Binder design against ribosomal protein bS18-alanine N-acetyltransferase

The binder covers a stretch of β-sheet, with a neighbouring helix and loops, on the ribosomal protein bS18-alanine N-acetyltransferase of Acholeplasmataceae. This surface mixes hydrophobic and aromatic side chains with polar, often acidic ones. All structures and outcomes here are computed, not measured, and real binding may differ.

Target sequence: MIRKASLDDLQTIVDLENKVFGHTLGYAFLKQELLENEFSRMYVYTKNNQIIAYLSYRQIDTNADILNFLVDTPFQNQGIGKSLFEHVLLDMKEDGVNSLVLEVRTSNERAIYFYKKYGATIVTTIKNYYETEDAYMMYMEVK

The starting design, a 64-residue minibinder, is the first lead: MIKLLKIEVVRIKASDGSEKYIVFPILKLPNGPLPIYSIVTDKTDIEAKKKELKELAKKIYKIN

The predicted pose of the binder on its target:
């Protein structure tokens, strides 16, 4: 089940960020994004009342930027990320979004391949964005 | 404290052949980089959108 995140989800999201990424944006920052940032959109994917995936983005004008997108490790490679991403793309399209920007570690071949299937292309490299690793900035049109 | 380091501009080609520009901040968090806030715009609006983006970053992240 895909739904918008609530305040009660935030500690779980922090825990998932630490588990999957090895770091987190932090509870205070995510709370501010959820409650105070009118441009922010946060979605969770639940299975048996357990959050197993999370996607957040910001929308300014007709462009969206992915903030974070994760699937919990035991649930990866089961189409959950695809389902969540496509749900969010439909909502973006209904809101008038026509472009999407995101960042990915240059070593993250799986994520790069995933986004390329939706027409995303690498448009620049942001040096040392991830401390010891560069980021690709990827761009796609939302049609 | 979140810090605005600079504002970048990247030129792209849309599928209709038109040129568009991604305008985005490079921000610094105490515990790592912040994912980007970007605006996609035309060439003539780049400087106005840089100003808009700076003001937005101040409002959302409460920076000076």
């Amino acid at each position: 089940m895909i739904r918008k995140a609530s305040l009660d989800d935030l500690q779980t999201i922090v825990d998932l960020e630490n588990k999957v990424f090895g770091h987190t944006l932090g509870y205070a920052f995510l709370k501010q994004e959820l409650l105070e940032n009118e441009f922010s959109r946060m979605y969770v994917y639940t299975k048996n009342n357990q959050i197993i995936a999370y996607l957040s983005y910001r929308q300014i004008d007709t462009n969206a930027d992915i903030l974070n997108f994760l699937v919990d490790t035991p649930f990866q490679n089961q189409g959950i990320g695809k389902s969540l991403f496509e749900h969010v793309l439909l909502d973006m399209k209904e809101d008038g979004v026509n472009s999407l920007v995101l960042e990915v570690r240059t070593s993250n071949e799986r994520a790069i391949y995933f986004y390329k299937k939706y027409g995303a292309t690498i448009v620049t490299t942001i040096k040392n964005y991830y401390e010891t690793e560069d980021a690709y900035m990827m761009y796609m049109e939302v049609k | 404290m979140i810090k605005l380091l600079k504002i970048e501009v990247v030129r792209i080609k849309a599928s209709d052949g038109s040129e568009k520009y991604i305008v985005f901040p490079i921000l610094k968090l105490p515990n790592g980089p912040l994912p980007i806030y970007s605006i996609v715009t035309d060439k003539t609006d780049i400087e106005a959108k840089k100003k808009e983006l700076k003001e937005l970053a101040k409002k959302i992240y409460k920076i000076n």

Each mutant is built on the current lead and compared with it. Edited positions always belong to the binder.

1. What is the predicted impact of S15V+V40E on binding strength? It decreases. Loop residue Ser15 hydrogen-bonds to target Glu141 through backbone and side chain, whereas valine makes no lasting contact. On strand 3, Glu40 trades packing against target Asn63 for a hydrogen bond to Tyr139. Losing the Glu141 bonds is a plausible cause, though either edit could contribute.

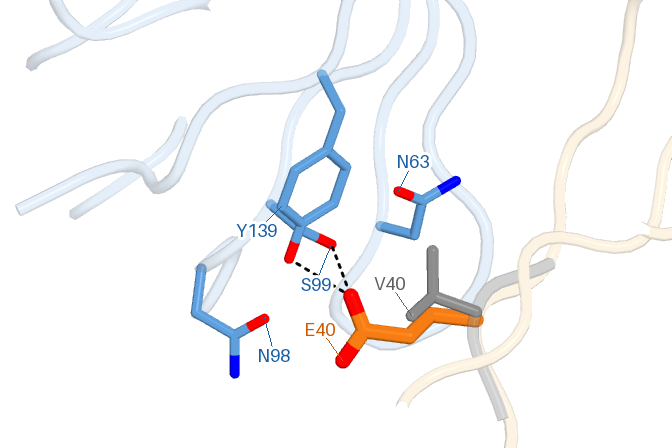
V40E near target Asn63 and Tyr139, with the old side chain gray, the new one orange and target residues blue. The close-ups each come from a single predicted structure, whose polar contacts are dashed; a bond that most other predictions lack is treated as absent in the text.

2. Could V40L+I60Y give a tighter modelled hold on the target? No, the hold stays similar. Leu40 reaches target Tyr139 as well as Asn63. In the binder's helix, Tyr60 keeps isoleucine's contacts with target Gln32, Asn37 and Phe39 and adds Glu36. Both sites seem to have room, but filling it brings no gain.

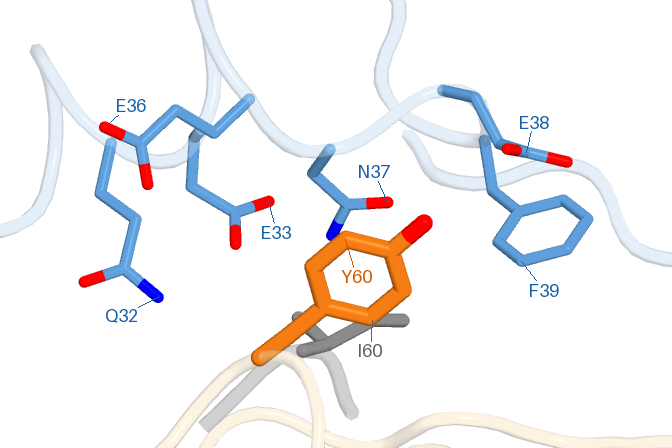
I60Y beside target Gln32, Glu36, Asn37 and Phe39.

3. Is predicted binding lower or higher after I22V+P33I? Lower. On strand 2, Ile22 rests against target Val101, Met137 and Tyr139, while the shorter valine only grazes the first two. Ile33 gives up proline's packing on the target's Tyr129–Tyr130 loop, merely brushing Tyr129. Thinner hydrophobic packing probably explains the drop.

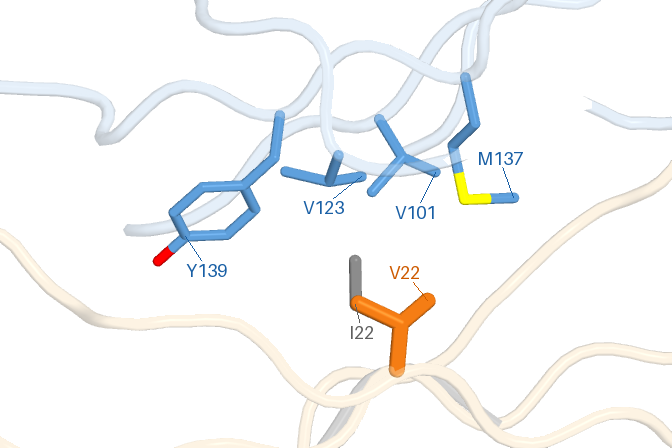
I22V facing target Val101, Met137 and Tyr139.

4. Does S15K+S38W retain less predicted affinity than the current lead? Yes, it retains less. Lys15 keeps the backbone bond to target Glu141 but brings positive charge near target Lys143. On strand 3, Trp38 exchanges serine's hydrogen bonds to target Asn63 and Asp65 for packing on Ile60, and the binder shifts. Repulsion and lost polar anchoring may both matter.

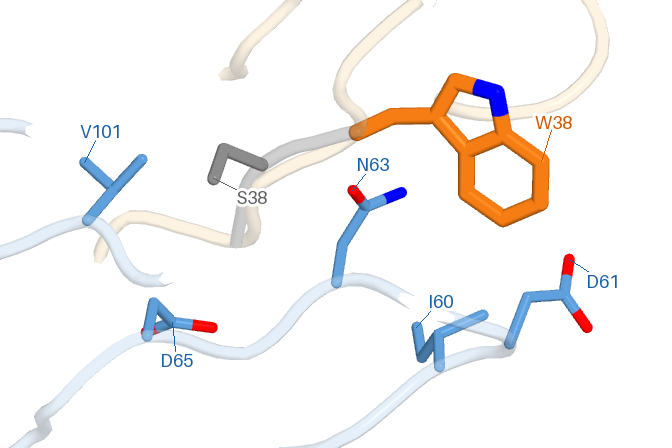
S38W near target Ile60, Asn63 and Asp65.

5. Does L34E+S38Y make the modelled association less stable? No, stability is about the same. Glu34, in a loop, hydrogen-bonds to target Tyr129 but leaves Phe29 and approaches the like-charged Glu103. Tyr38 keeps a backbone bond to target Asp65, lies against Val101 and Met137, and hydrogen-bonds to Glu103, perhaps offsetting the serine bonds it loses.

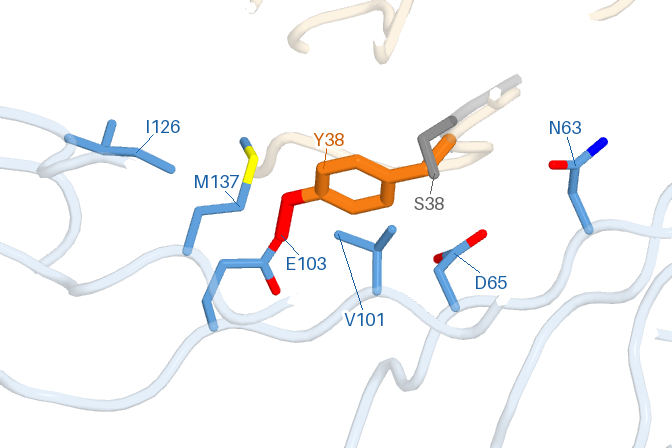
S38Y among target Asp65, Val101, Glu103 and Met137.

6. How does P35A affect predicted binding strength? It increases, and this mutant becomes the current lead. On strand 3, Pro35 packs against target Leu67 and bonds to Arg58 through its backbone; alanine only skims Leu67 and Tyr129. However, binder Tyr37 gains a backbone bond to target Asp65, and binder Ile2 and Leu29 meet target Phe29. Removing the rigid ring may let the strand settle differently.

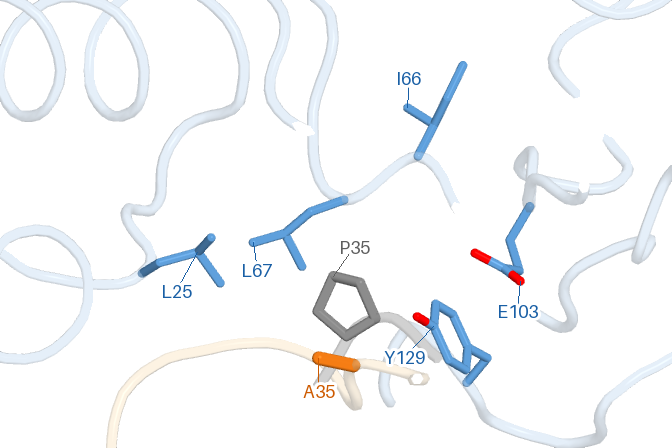
P35A near target Leu67 and Tyr129.

7. Could V10M+I60M tighten the predicted hold? No, it stays similar. On strand 1, Met10 keeps valine's contact with target Thr124 but not Val123. Met60 reproduces isoleucine's contacts with target Gln32, Asn37 and Phe39, suggesting that this site is not fussy about shape.

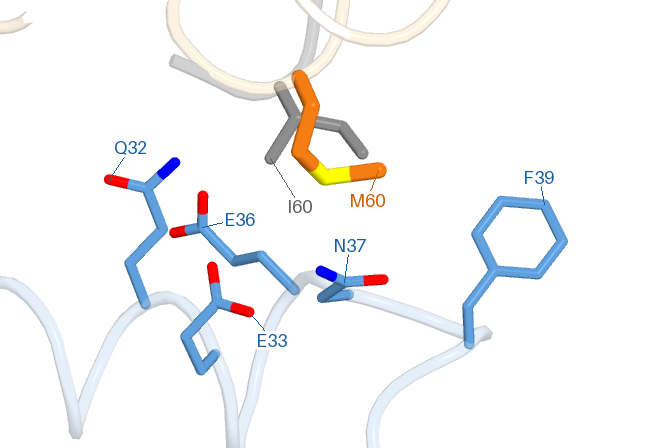
I60M beside target Gln32, Asn37 and Phe39.

8. Is computed binding lower or higher after L34Y+I36Y? Neither; it is essentially the same. Tyr34 still leans on target Tyr129 but loses the backbone bond to it. On strand 3, Tyr36 adds packing on target Val101 and Met137 and a hydrogen bond to Glu103. Gains and losses may cancel.

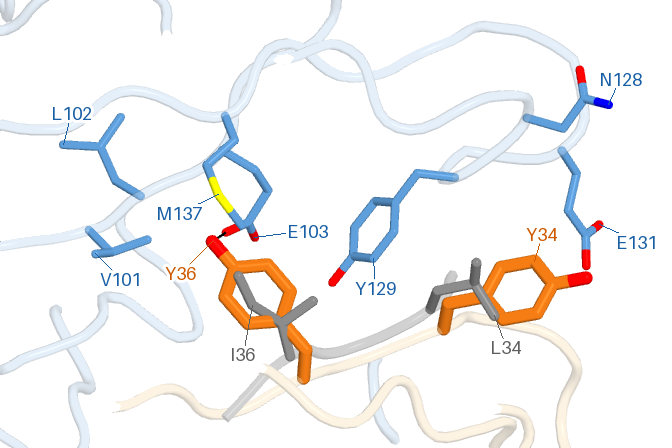
L34Y+I36Y around target Val101, Glu103, Tyr129 and Met137.

9. Does V10S+I12A retain less predicted affinity than the current lead? Yes, it retains less. Both smaller side chains on strand 1 let go of target Val123, although Ser10 still meets Thr124 and Ala12 meets Tyr139. Uncovering this hydrophobic patch is the likely cost.

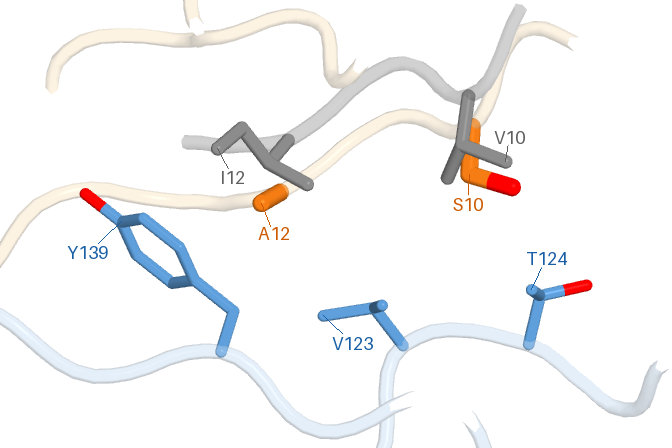
V10S+I12A opposite target Val123, Thr124 and Tyr139.

10. Does L34M make the computed association less stable? No, stability is about the same. Methionine keeps leucine's packing on target Tyr129 and reaches Leu67, but the backbone bond to Tyr129 goes, apparently an even trade.

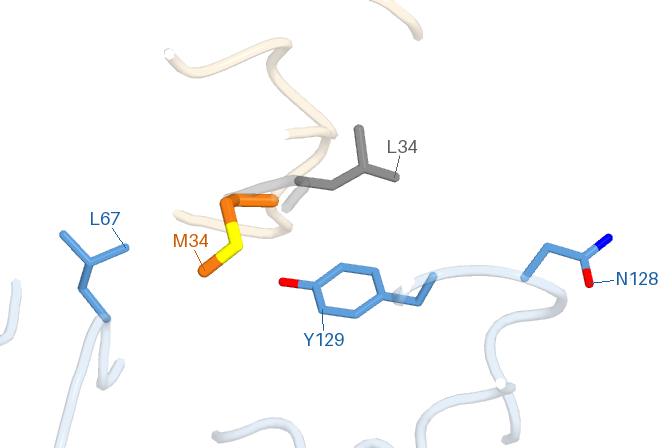
L34M near target Leu67 and Tyr129.

11. What does I36Q do to predicted binding strength? It leaves it essentially unaffected. Glutamine keeps the backbone bond to target Arg58 and replaces packing on Tyr129 with a hydrogen bond to Glu103. The nearby acid seems to make a polar side chain acceptable here.

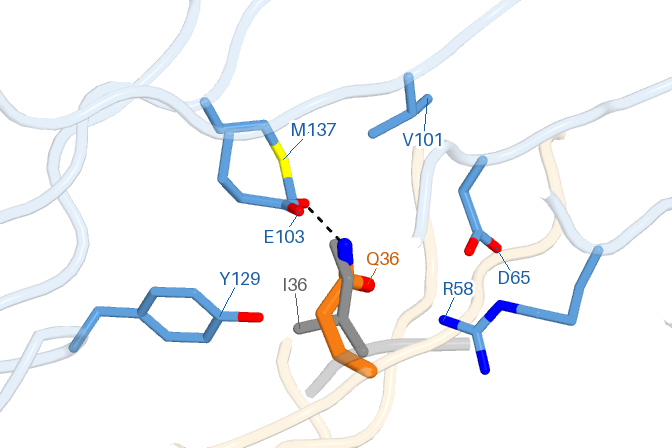
I36Q near target Arg58, Glu103 and Tyr129.

12. Could I2A+Y37D give a tighter modelled hold? No, the hold stays similar. Near the binder's N-terminus, Ala2 loses isoleucine's contact with target Phe29. On strand 3, Asp37 forms a salt bridge with target Arg58, against which tyrosine packs. Charge pairing may compensate for the lost packing.

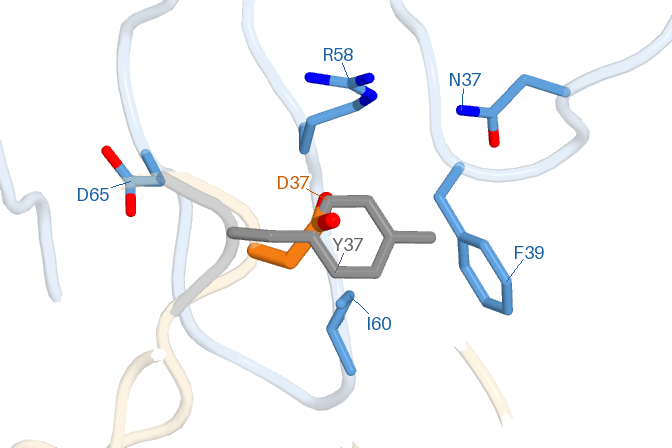
Y37D beside target Arg58, Ile60 and Asp65.

13. Is predicted binding lower or higher after V10S+I22Y? Much lower. Ser10 again loses target Val123, while Tyr22 meets the same target residues as isoleucine: Val101, Met137 and Tyr139. The contacts do not explain so large a fall. A bulky, polar-tipped ring may fit this patch badly, but that edit is not tested alone.

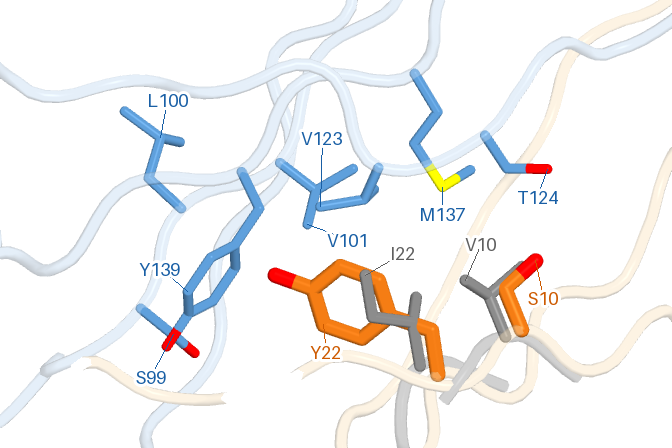
V10S+I22Y facing target Val101, Val123, Thr124, Met137 and Tyr139.

14. Does F24Y+L56I retain less predicted affinity than the current lead? No, it holds more, and both edits carry forward. On strand 2, Tyr24 lies against target Met137 just as phenylalanine does. In the helix, Ile56 touches target Ile60 as well as Phe39, and binder Lys59 gains a salt bridge to target Glu38. A better-seated helix is one possible reason, though neither edit can be credited separately.

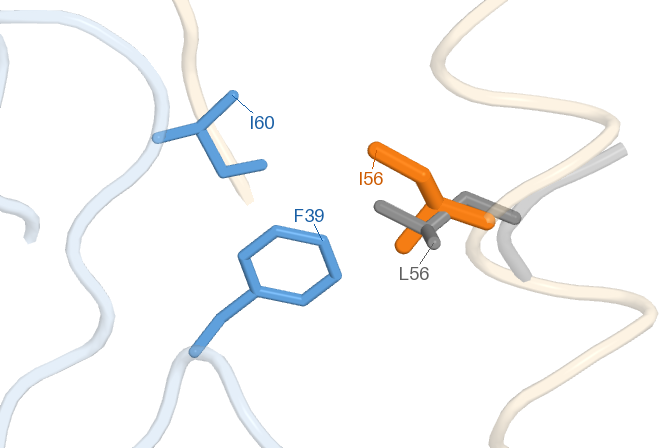
L56I beside target Phe39 and Ile60.

15. Does I12F+I36Y make the modelled association less stable? Yes, far less stable. Phe12 still touches target Val123 and Tyr139, but binder Ser15 loses its backbone bond to target Glu141. Tyr36 only packs on target Arg58, giving up isoleucine's backbone bonds and its contacts with Glu103 and Tyr129. Since mutant 8 tolerates Tyr36, the trouble may be crowding by Phe12 or the combination on this newer lead.

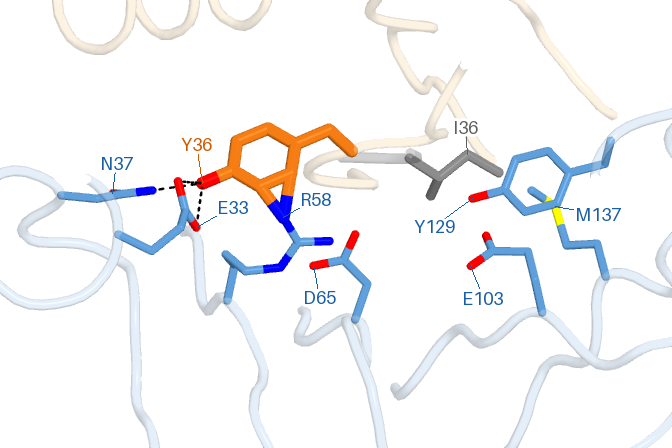
I36Y near target Arg58, Glu103 and Tyr129.

16. What is the predicted impact of L34P+K59R on binding strength? It increases, and this mutant becomes the current lead. Pro34 keeps packing and a backbone bond with target Tyr129, though the backbone-to-backbone bond disappears. In the helix, Arg59 preserves lysine's salt bridge to target Glu38, while binder Ile36 gains contact with target Met137. Proline may stiffen the loop usefully, but arginine could contribute too.

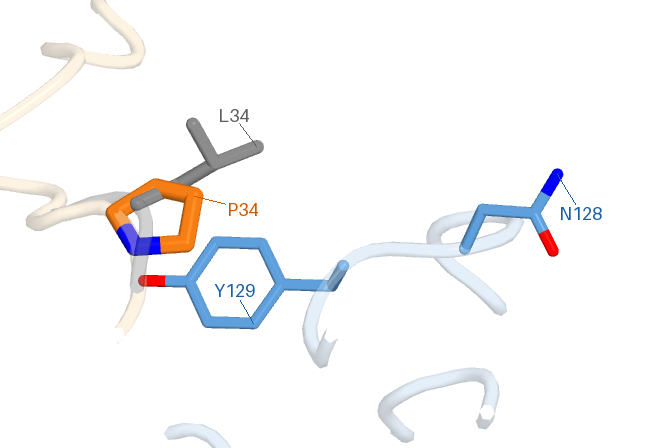
L34P beside target Asn128 and Tyr129.

17. Could K6Y+I60V tighten the predicted hold? No, it stays similar. On strand 1, Lys6 has no lasting target contact and tyrosine only brushes target Ile126. Val60 keeps isoleucine's contacts with target Gln32, Asn37 and Phe39, so a smaller side chain appears sufficient.

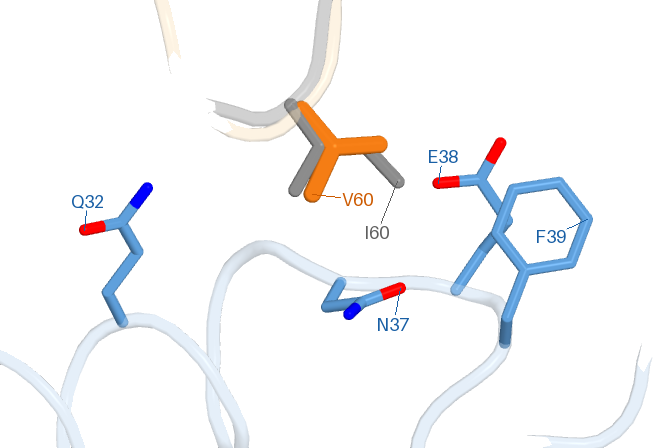
I60V beside target Gln32, Asn37 and Phe39.

18. Is computed binding lower or higher after P33N+P34M? Neither; it is essentially the same. Asn33 swaps packing on target His23 and Tyr130 for a hydrogen bond to the backbone of Thr24, and binder Asn31 bonds to the same target loop. Met34 keeps proline's contacts with target Tyr129. The new polar bonds may replace what the prolines provide.

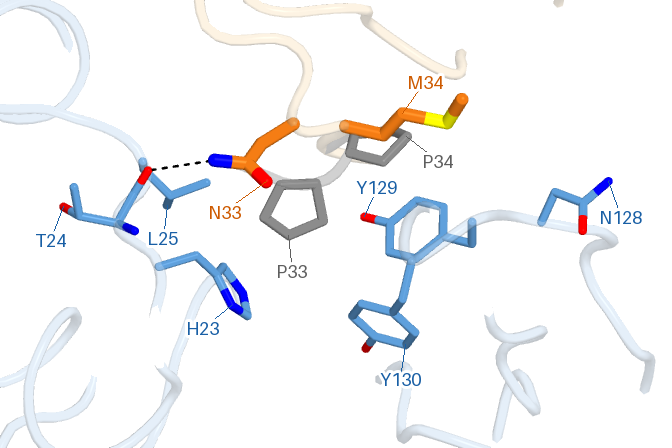
P33N+P34M among target His23, Thr24, Tyr129 and Tyr130.

The best design is mutant 16, which carries F24Y+L34P+P35A+L56I+K59R and is predicted to bind far better than the start, with a confidently modelled interface: MIKLLKIEVVRIKASDGSEKYIVYPILKLPNGPPAIYSIVTDKTDIEAKKKELKEIAKRIYKIN

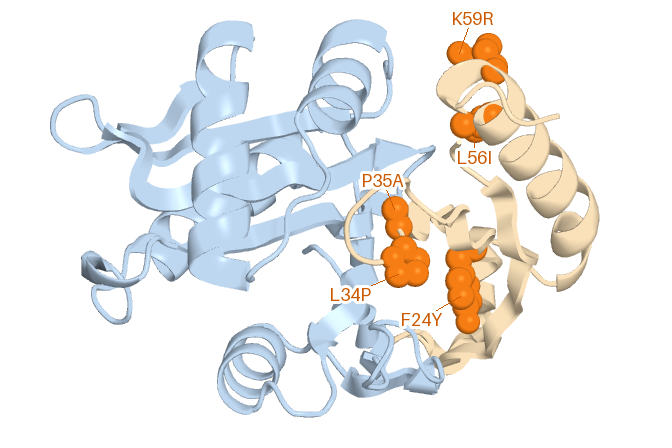
The final complex, with the target pale blue, the binder pale orange and side chains that differ from the start as orange spheres.

The predictions favor medium-sized aliphatic side chains over the target's Val101, Val123, Met137 and Tyr139 patch, above all isoleucine at binder positions 12 and 22. Every mutant that shrinks either one or makes it aromatic fares worse, though always alongside another edit. They also favor binder Ser15 against target Glu141, and a hydrogen-bonding side chain at binder position 38, either serine for target Asn63 and Asp65 or tyrosine for Glu103. Valine or lysine at 15 and tryptophan at 38 appear only in mutants predicted to bind more weakly.

The clearest single preference is alanine over proline at binder position 35, in the strand that runs past target Arg58 and Asp65. The favored design also has binder Pro34 on target Tyr129, Tyr24 on target Met137, Ile56 on target Phe39 and Ile60, and a positive charge at 59 for target Glu38. Binder positions 34 and 60 accept varied side chains, and 36, 37 and 40 allow some change, but extra bulk at these sites brings no predicted gain.